The target was the L,D-TPase catalytic domain-containing protein.

Target sequence: MGSGATPRGVHVVRARFGAGLPPGAVLLGRKFSGEVFDAELGARFPERDWVLSRILWLGGMEPGRNLGGDVDSFRRFIYIHGTPDYEPMGTPASHGCIRMRNDAVIRLFDQVSVGTRVTITD

Starting nanobody, numbered sequentially along the chain: EVQLVESGGGLVQPGGSLTLSCAASGFTISDKYMAWYRQAPGKKRELVAGVANEENIGYMDSVKGRFTISRDNAKNSVYLQMNSLRAEDTAVYYCAARLDTYRPKEYWGQGTLVTVSS

Backbone model:
Amino acid sequence: MGSGATPRGVHVVRARFGAGLPPGAVLLGRKFSGEVFDAELGARFPERDWVLSRILWLGGMEPGRNLGGDVDSFRRFIYIHGTPDYEPMGTPASHGCIRMRNDAVIRLFDQVSVGTRVTITD
Amino acid sequence: EVQLVESGGGLVQPGGSLTLSCAASGFTISDKYMAWYRQAPGKKRELVAGVANEENIGYMDSVKGRFTISRDNAKNSVYLQMNSLRAEDTAVYYCAARLDTYRPKEYWGQGTLVTVSS
């Protein structure tokens, strides 16, 4: 957890952001910035951690593992979110978030609701 | 045929106001991403404001509090209300749209010129 690793175990979707946004919509502080990501925007800010399209904000359901204290996934802002298409999938996101292709996260977002369980495994 | 036609540009004094309109045809703007961009001479095109739906509106920092994007679904039109205009707001303003939820195809208007000058 202190390493920024993605927390494992049973989680629940606690909040959802970005309904109705176009693919690649840029989110800042869980709000639409008005911008849609493209390669030129990415090149302009190469160090920026991009949160695109949708956010599914996860809360843990396993006390001591992903719920409570300094391991609490919700308090760590653990999201499932979109990322630029050139990003390798399966690599650690900063702060332990789960990155998906933009089209995939949009489909997932449309299929889940607040309260849907999400199990994170290795 | 998808078309976006901007209007309402013109010459205005600093501190003044102007309303730009973008009439869309060939698609219904409801629930579509609509945006205003601008391009000043010698500069790259930049986002001014974007709207995806009533709850998802974003503005570039320099226009926040001065500009408002809105849409009128009955008229199939998007507006940009520009208040407290400054010389640096001088640019050609373009309307843009994305129609496909899953594919990033952009459509653009021809632009309307806004000049802010004493």

All structures and binding effects were computed rather than measured.

## Step 1: position 33

Once Y was swapped to S at position 33, the binder was predicted to grip the target far more loosely than the starting baseline, which was retained. In CDR1, Y33 had rested against target P22, F32 and V36 and hydrogen-bonded to the G34 backbone. Serine gave no reliable pose, probably because it was too small to cover this hydrophobic loop surface.

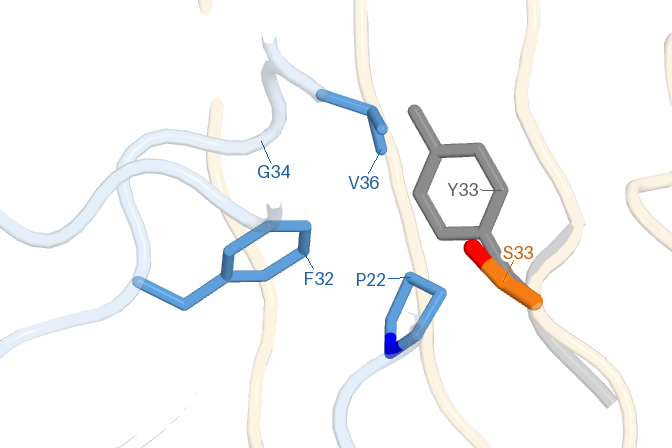
Y to S at position 33 on the earlier pose, with the old side chain gray, the new orange, and target P22, F32, G34 and V36 blue. Throughout, dashed lines are the polar contacts of just the one model drawn; the text counts only contacts that most of the models share.

## Step 2: position 101

The swap of T to R at position 101 was flagged as a predicted affinity gain. In CDR3, threonine had only grazed target P23, whereas arginine formed a salt bridge with D110 on a target helix. That pairing apparently outweighed the nearby positive charge of target R54. Binder R98 and Y102 gained contacts with target P22 and R107 respectively, though binder N56 lost its hydrogen bond to target A19. This became the baseline.

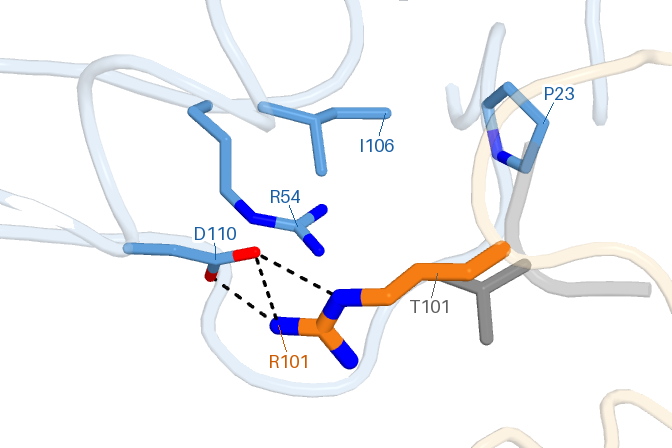
T to R at position 101, with target P23, R54, I106 and D110.

## Step 3: positions 31 and 52

The form with D to G at position 31 and A to G at position 52 was predicted to grip less tightly and was dropped. Position 31 made no steady contact either way. In CDR2, A52 had leaned on target L21, which glycine merely brushed, and binder Y33 lost target G34 and V36. The missing methyl group or added flexibility may have mattered, but neither swap was tested alone.

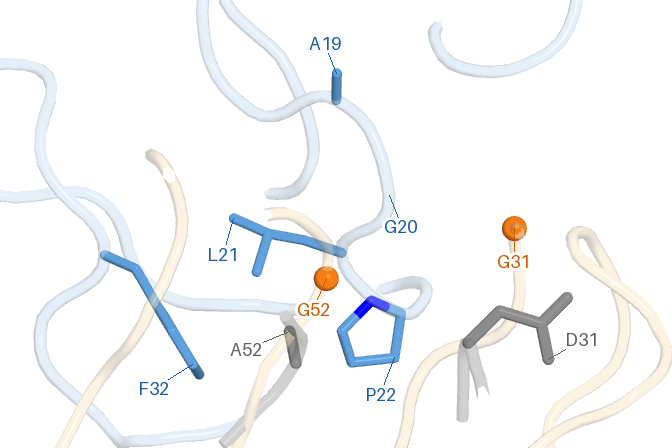
A to G at position 52 and D to G at position 31, with target A19, G20 and L21.

## Step 4: positions 33 and 98

For the modelled complex, Y to Q at position 33 with R to I at position 98 was a strongly affinity-reducing change, and the baseline stayed. Both original residues had touched target P22 and V36, and the variant could not be placed reliably. Losing the aromatic ring was a plausible cause, given step 1, but isoleucine's share remained unknown.

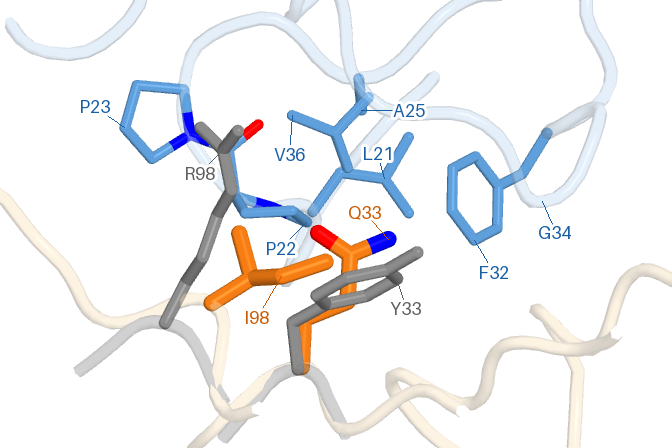
Y to Q at position 33 and R to I at position 98 on the earlier pose, with target P22, F32 and V36.

## Step 5: position 101

When introduced into the baseline, R to D at position 101 severely impaired predicted binding and was rejected. Arginine's salt bridge to target D110 gave way to a complex with no dependable pose. Aspartate would probably repel D110, and target R54 apparently could not compensate.

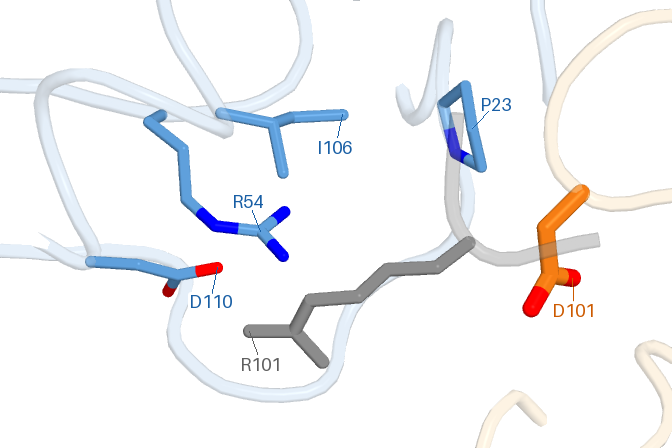
R to D at position 101, with target R54, I106 and D110.

## Step 6: positions 58 and 102

Predicted binding under G to Q at position 58 and Y to D at position 102 was greatly impaired, and neither was kept. Binder G58 had skimmed target S33 and G34, while binder Y102 had lain against target D103, I106 and R107 and hydrogen-bonded to D110. No convincing pose remained. Crowding at 58 or an acid facing the helix's aspartates could each have contributed.

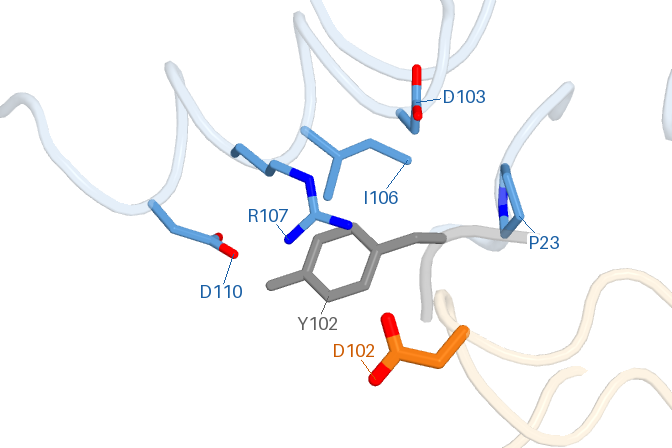
Y to D at position 102 on the earlier pose, with target D103, I106, R107 and D110.

## Step 7: position 104

Once P was swapped to W at position 104, the binder was expected to hold far more loosely, so proline stayed. Proline had lightly touched target P23, whereas tryptophan lay against target G24 and F37. These added contacts did not explain the loss, though proline's rigidity may have helped shape CDR3.

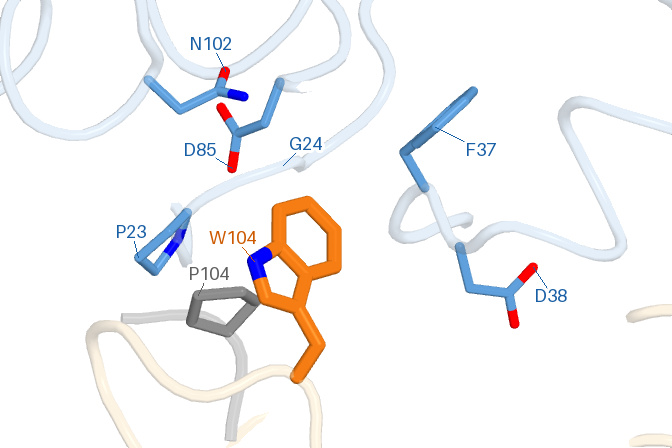
P to W at position 104, with target P23, G24 and F37.

## Step 8: position 102

The swap of Y to W at position 102 was flagged as a large predicted affinity loss and was discarded. Tryptophan kept contact with target D103 but lost I106, R107 and the hydrogen bond to D110. Binder R98 also lost target P22. The helix seemed to suit tyrosine's size and hydroxyl, with aromatic character alone insufficient.

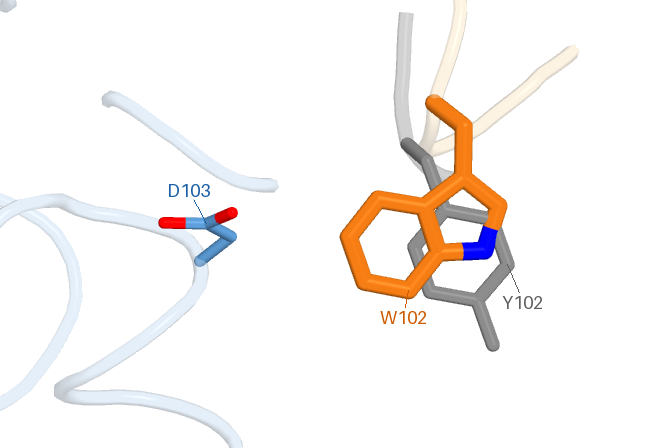
Y to W at position 102, with the old binder laid onto the new pose beside target D103.

## Step 9: position 59

The form with Y to I at position 59 was predicted to grip about as tightly and was not adopted. Tyrosine had only brushed target S33, and isoleucine made no steady contact, suggesting a peripheral position. Binder M60 picked up target E35, while binder L47 lost target G34.

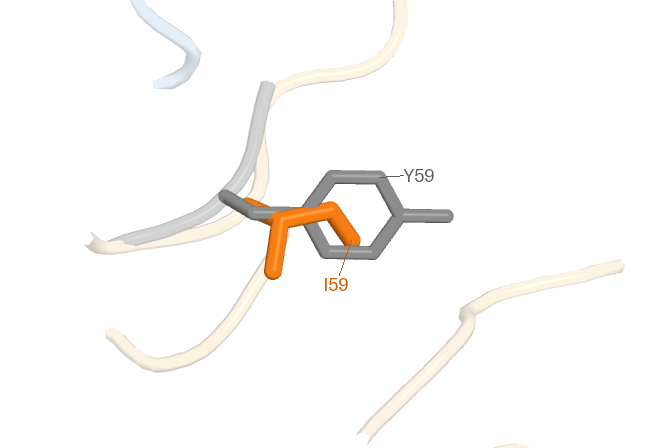
Y to I at position 59, with no target residue near enough to draw.

## Step 10: position 98

For the modelled complex, R to M at position 98 was roughly affinity-neutral, leaving the baseline unchanged. Methionine preserved the contacts with target P22 and V36 and added P23. These nonpolar neighbours apparently had no need of arginine's charge.

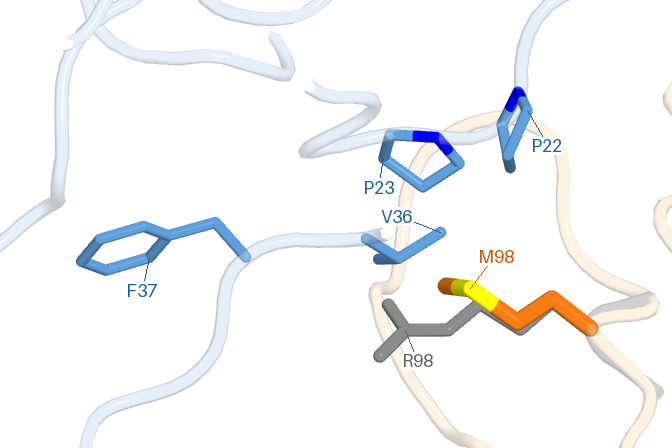
R to M at position 98, with target P22, P23 and V36.

## Step 11: positions 56 and 98

When introduced together, N to F at position 56 and R to F at position 98 sharply impaired predicted binding and were dropped. Binder N56 had sat against target L21 and F32, and binder R98 against target P22 and V36. The variant had no trustworthy pose. Rigid rings may have been too bulky despite the hydrophobic surroundings, though either swap could have been responsible.

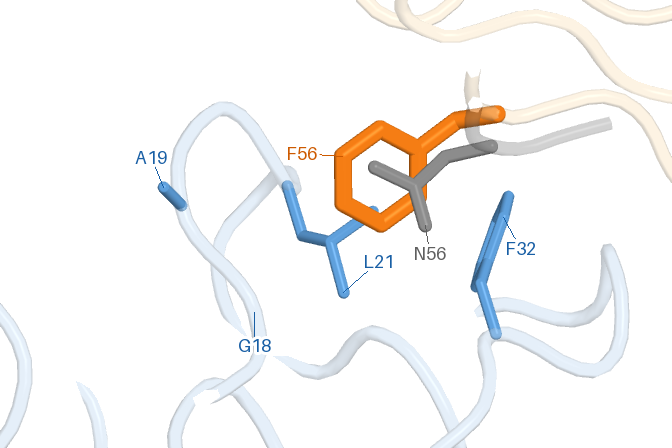
N to F at position 56 on the earlier pose, with target G18, A19, L21 and F32.

## Step 12: position 98

Predicted binding under R to N at position 98 was improved, giving a new baseline. Asparagine kept target P22 but released V36. In CDR2, A52 gained target G20, and binder N56 gained target G18 and a hydrogen bond to the A19 backbone. Meanwhile binder Y33 lost target G34 and V36, and binder L47 lost G34. The shorter side chain may have let the binder settle toward the target's G18 to P22 loop.

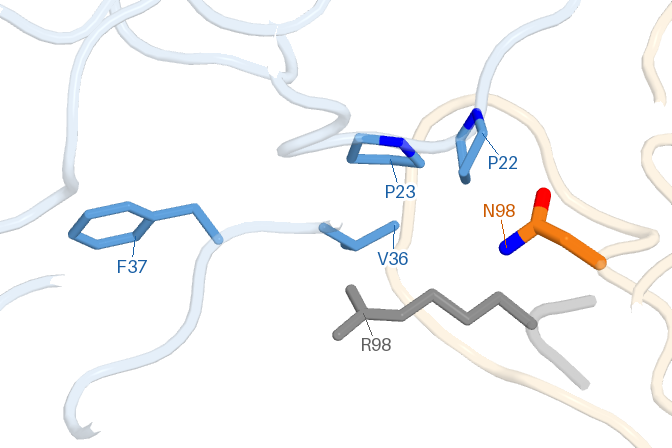
R to N at position 98, with target P22, P23 and V36.

## Step 13: position 53

Once N was swapped to L at position 53, the binder was predicted to grip about as tightly as the baseline, which was retained. This CDR2 position traded a hydrogen bond to the target's A19 backbone for nonpolar contact with A19 and G20, apparently an even exchange.

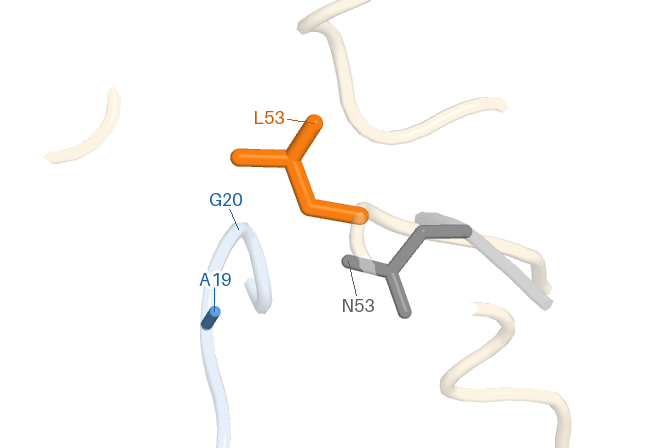
N to L at position 53, with target A19 and G20.

## Step 14: positions 56 and 102

The pairing of N to Y at position 56 and Y to H at position 102 was flagged as a large predicted affinity loss and set aside. Binder N56 and Y102 had hydrogen-bonded to target A19 and D110 respectively, and the variant found no reliable placement. Tyrosine may have crowded the target loop, or histidine fallen short of D110, but the effects were not separated.

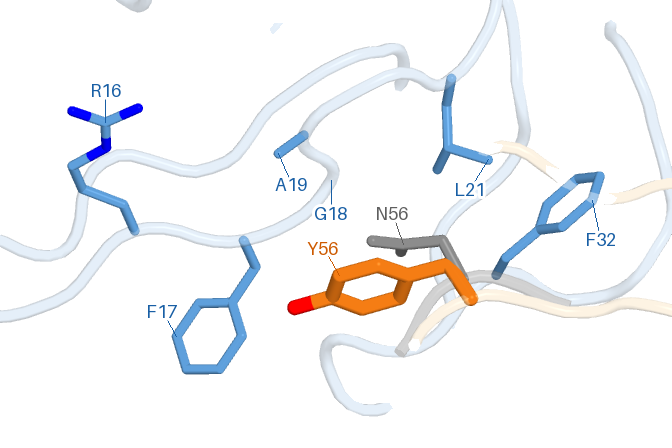
N to Y at position 56 on the earlier pose, with target G18, A19 and L21.

## Step 15: positions 50 and 52

The form with G to Y at position 50 and A to W at position 52 was predicted to grip far less tightly and was rejected. Binder G50 had grazed target F32, and binder A52 had nestled against target G20 and L21. No credible pose emerged, suggesting that this closely fitted CDR2 surface lacked room for one or both rings.

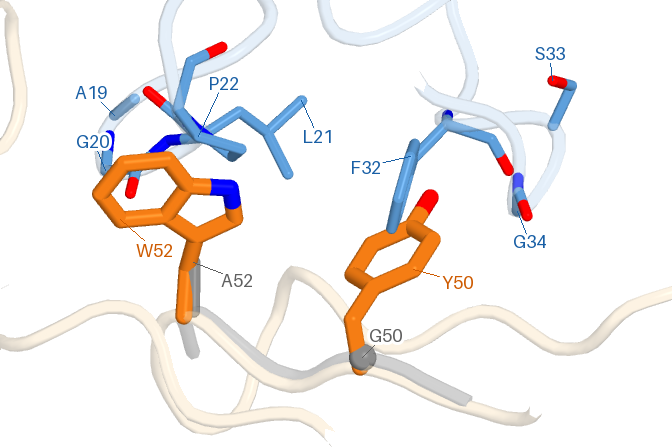
G to Y at position 50 and A to W at position 52 on the earlier pose, with target G20, L21 and F32.

## Step 16: positions 53 and 101

For the modelled complex, N to M at position 53 with R to I at position 101 was affinity-reducing and was not kept. Methionine replaced a backbone hydrogen bond with contacts to target A19 and G20, much as leucine had. Isoleucine still touched target I106 but lost the D110 salt bridge, the likelier cause, although that swap was not isolated.

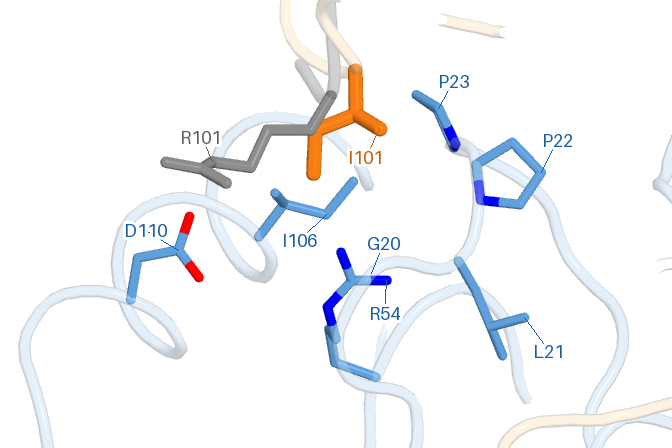
R to I at position 101, with target R54, I106 and D110.

## Step 17: positions 103 and 106

When introduced together, R to K at position 103 and E to Y at position 106 improved predicted binding, and both entered the baseline. Lysine brushed target P23 as arginine had. Tyrosine lightly touched target P22 and V36, where glutamate had made no steady contact, and binder R101 again lay near target R54. An uncharged ring may have suited this nonpolar edge, but such faint contacts did not clearly explain the gain or assign it to either swap.

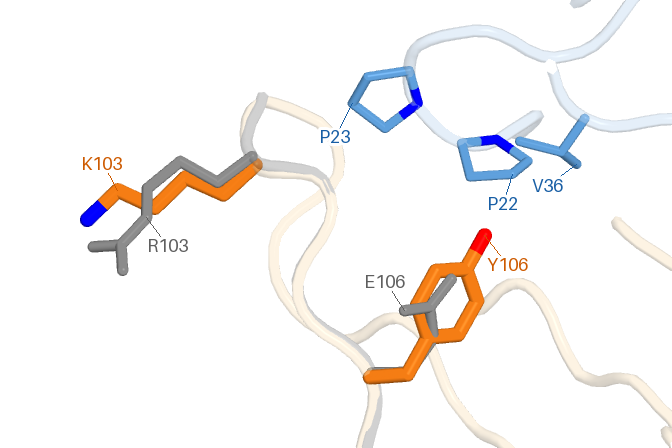
R to K at position 103 and E to Y at position 106, with target P22, P23 and V36.

## Step 18: positions 33 and 58

Predicted binding under Y to I at position 33 and G to V at position 58 was heavily impaired, so the baseline stood. Binder Y33 had covered target L21, P22 and F32, while binder G58 had skimmed target F32 and G34. The variant had no dependable pose. Loss of the ring, crowding by valine, or both could have accounted for this.

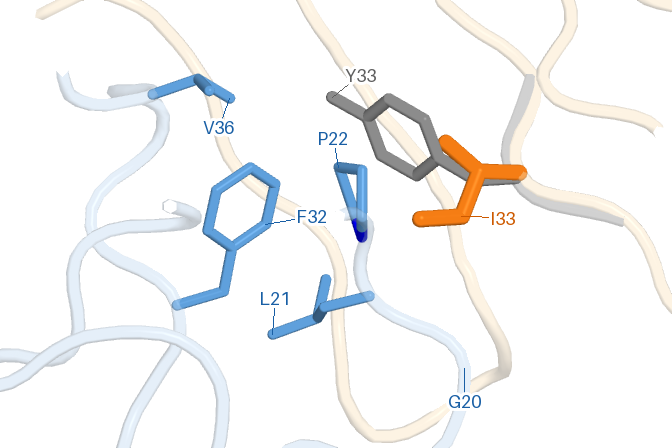
Y to I at position 33 on the earlier pose, with target L21, P22 and F32.

## What the predictions favored

The best design came from step 17 and ranked far above the start in predicted binding. It carried R to N at position 98, T to R at position 101, R to K at position 103 and E to Y at position 106.

Final sequence: EVQLVESGGGLVQPGGSLTLSCAASGFTISDKYMAWYRQAPGKKRELVAGVANEENIGYMDSVKGRFTISRDNAKNSVYLQMNSLRAEDTAVYYCAANLDRYKPKYYWGQGTLVTVSS

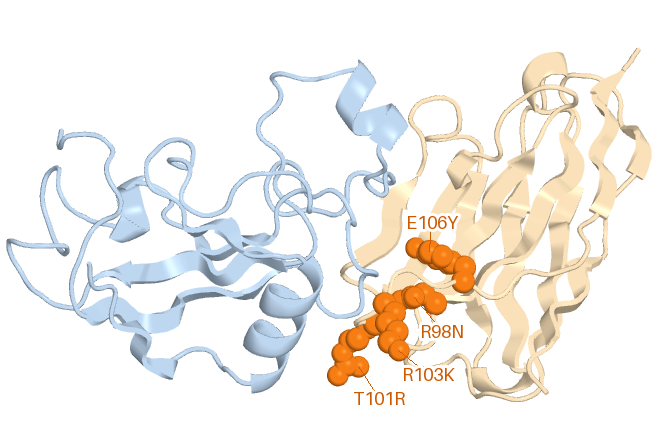
The final complex, with the target pale blue, the binder pale orange and side chains that differ from the start as orange spheres.

The predictions favored a binder spanning the target's loops and helix. At the loops, that meant tyrosine at binder position 33 over target L21, P22 and F32, a small alanine at 52, and compact asparagines at 56 and 98, meeting the target's A19 backbone and P22 respectively. At the helix, they favored arginine at binder position 101 and tyrosine at 102, both touching target I106 and engaging D110 through a salt bridge and a hydrogen bond. Framework K44 and L47 met target E40 and E35 but were never varied.

Binder positions 53 and 59 each tolerated an aliphatic swap. The single swaps to avoid were serine at 33, aspartate at 101, and tryptophan at 102 or 104. Added bulk at 50, 52, 56 and 58 was also disfavored, although that evidence came only from paired swaps.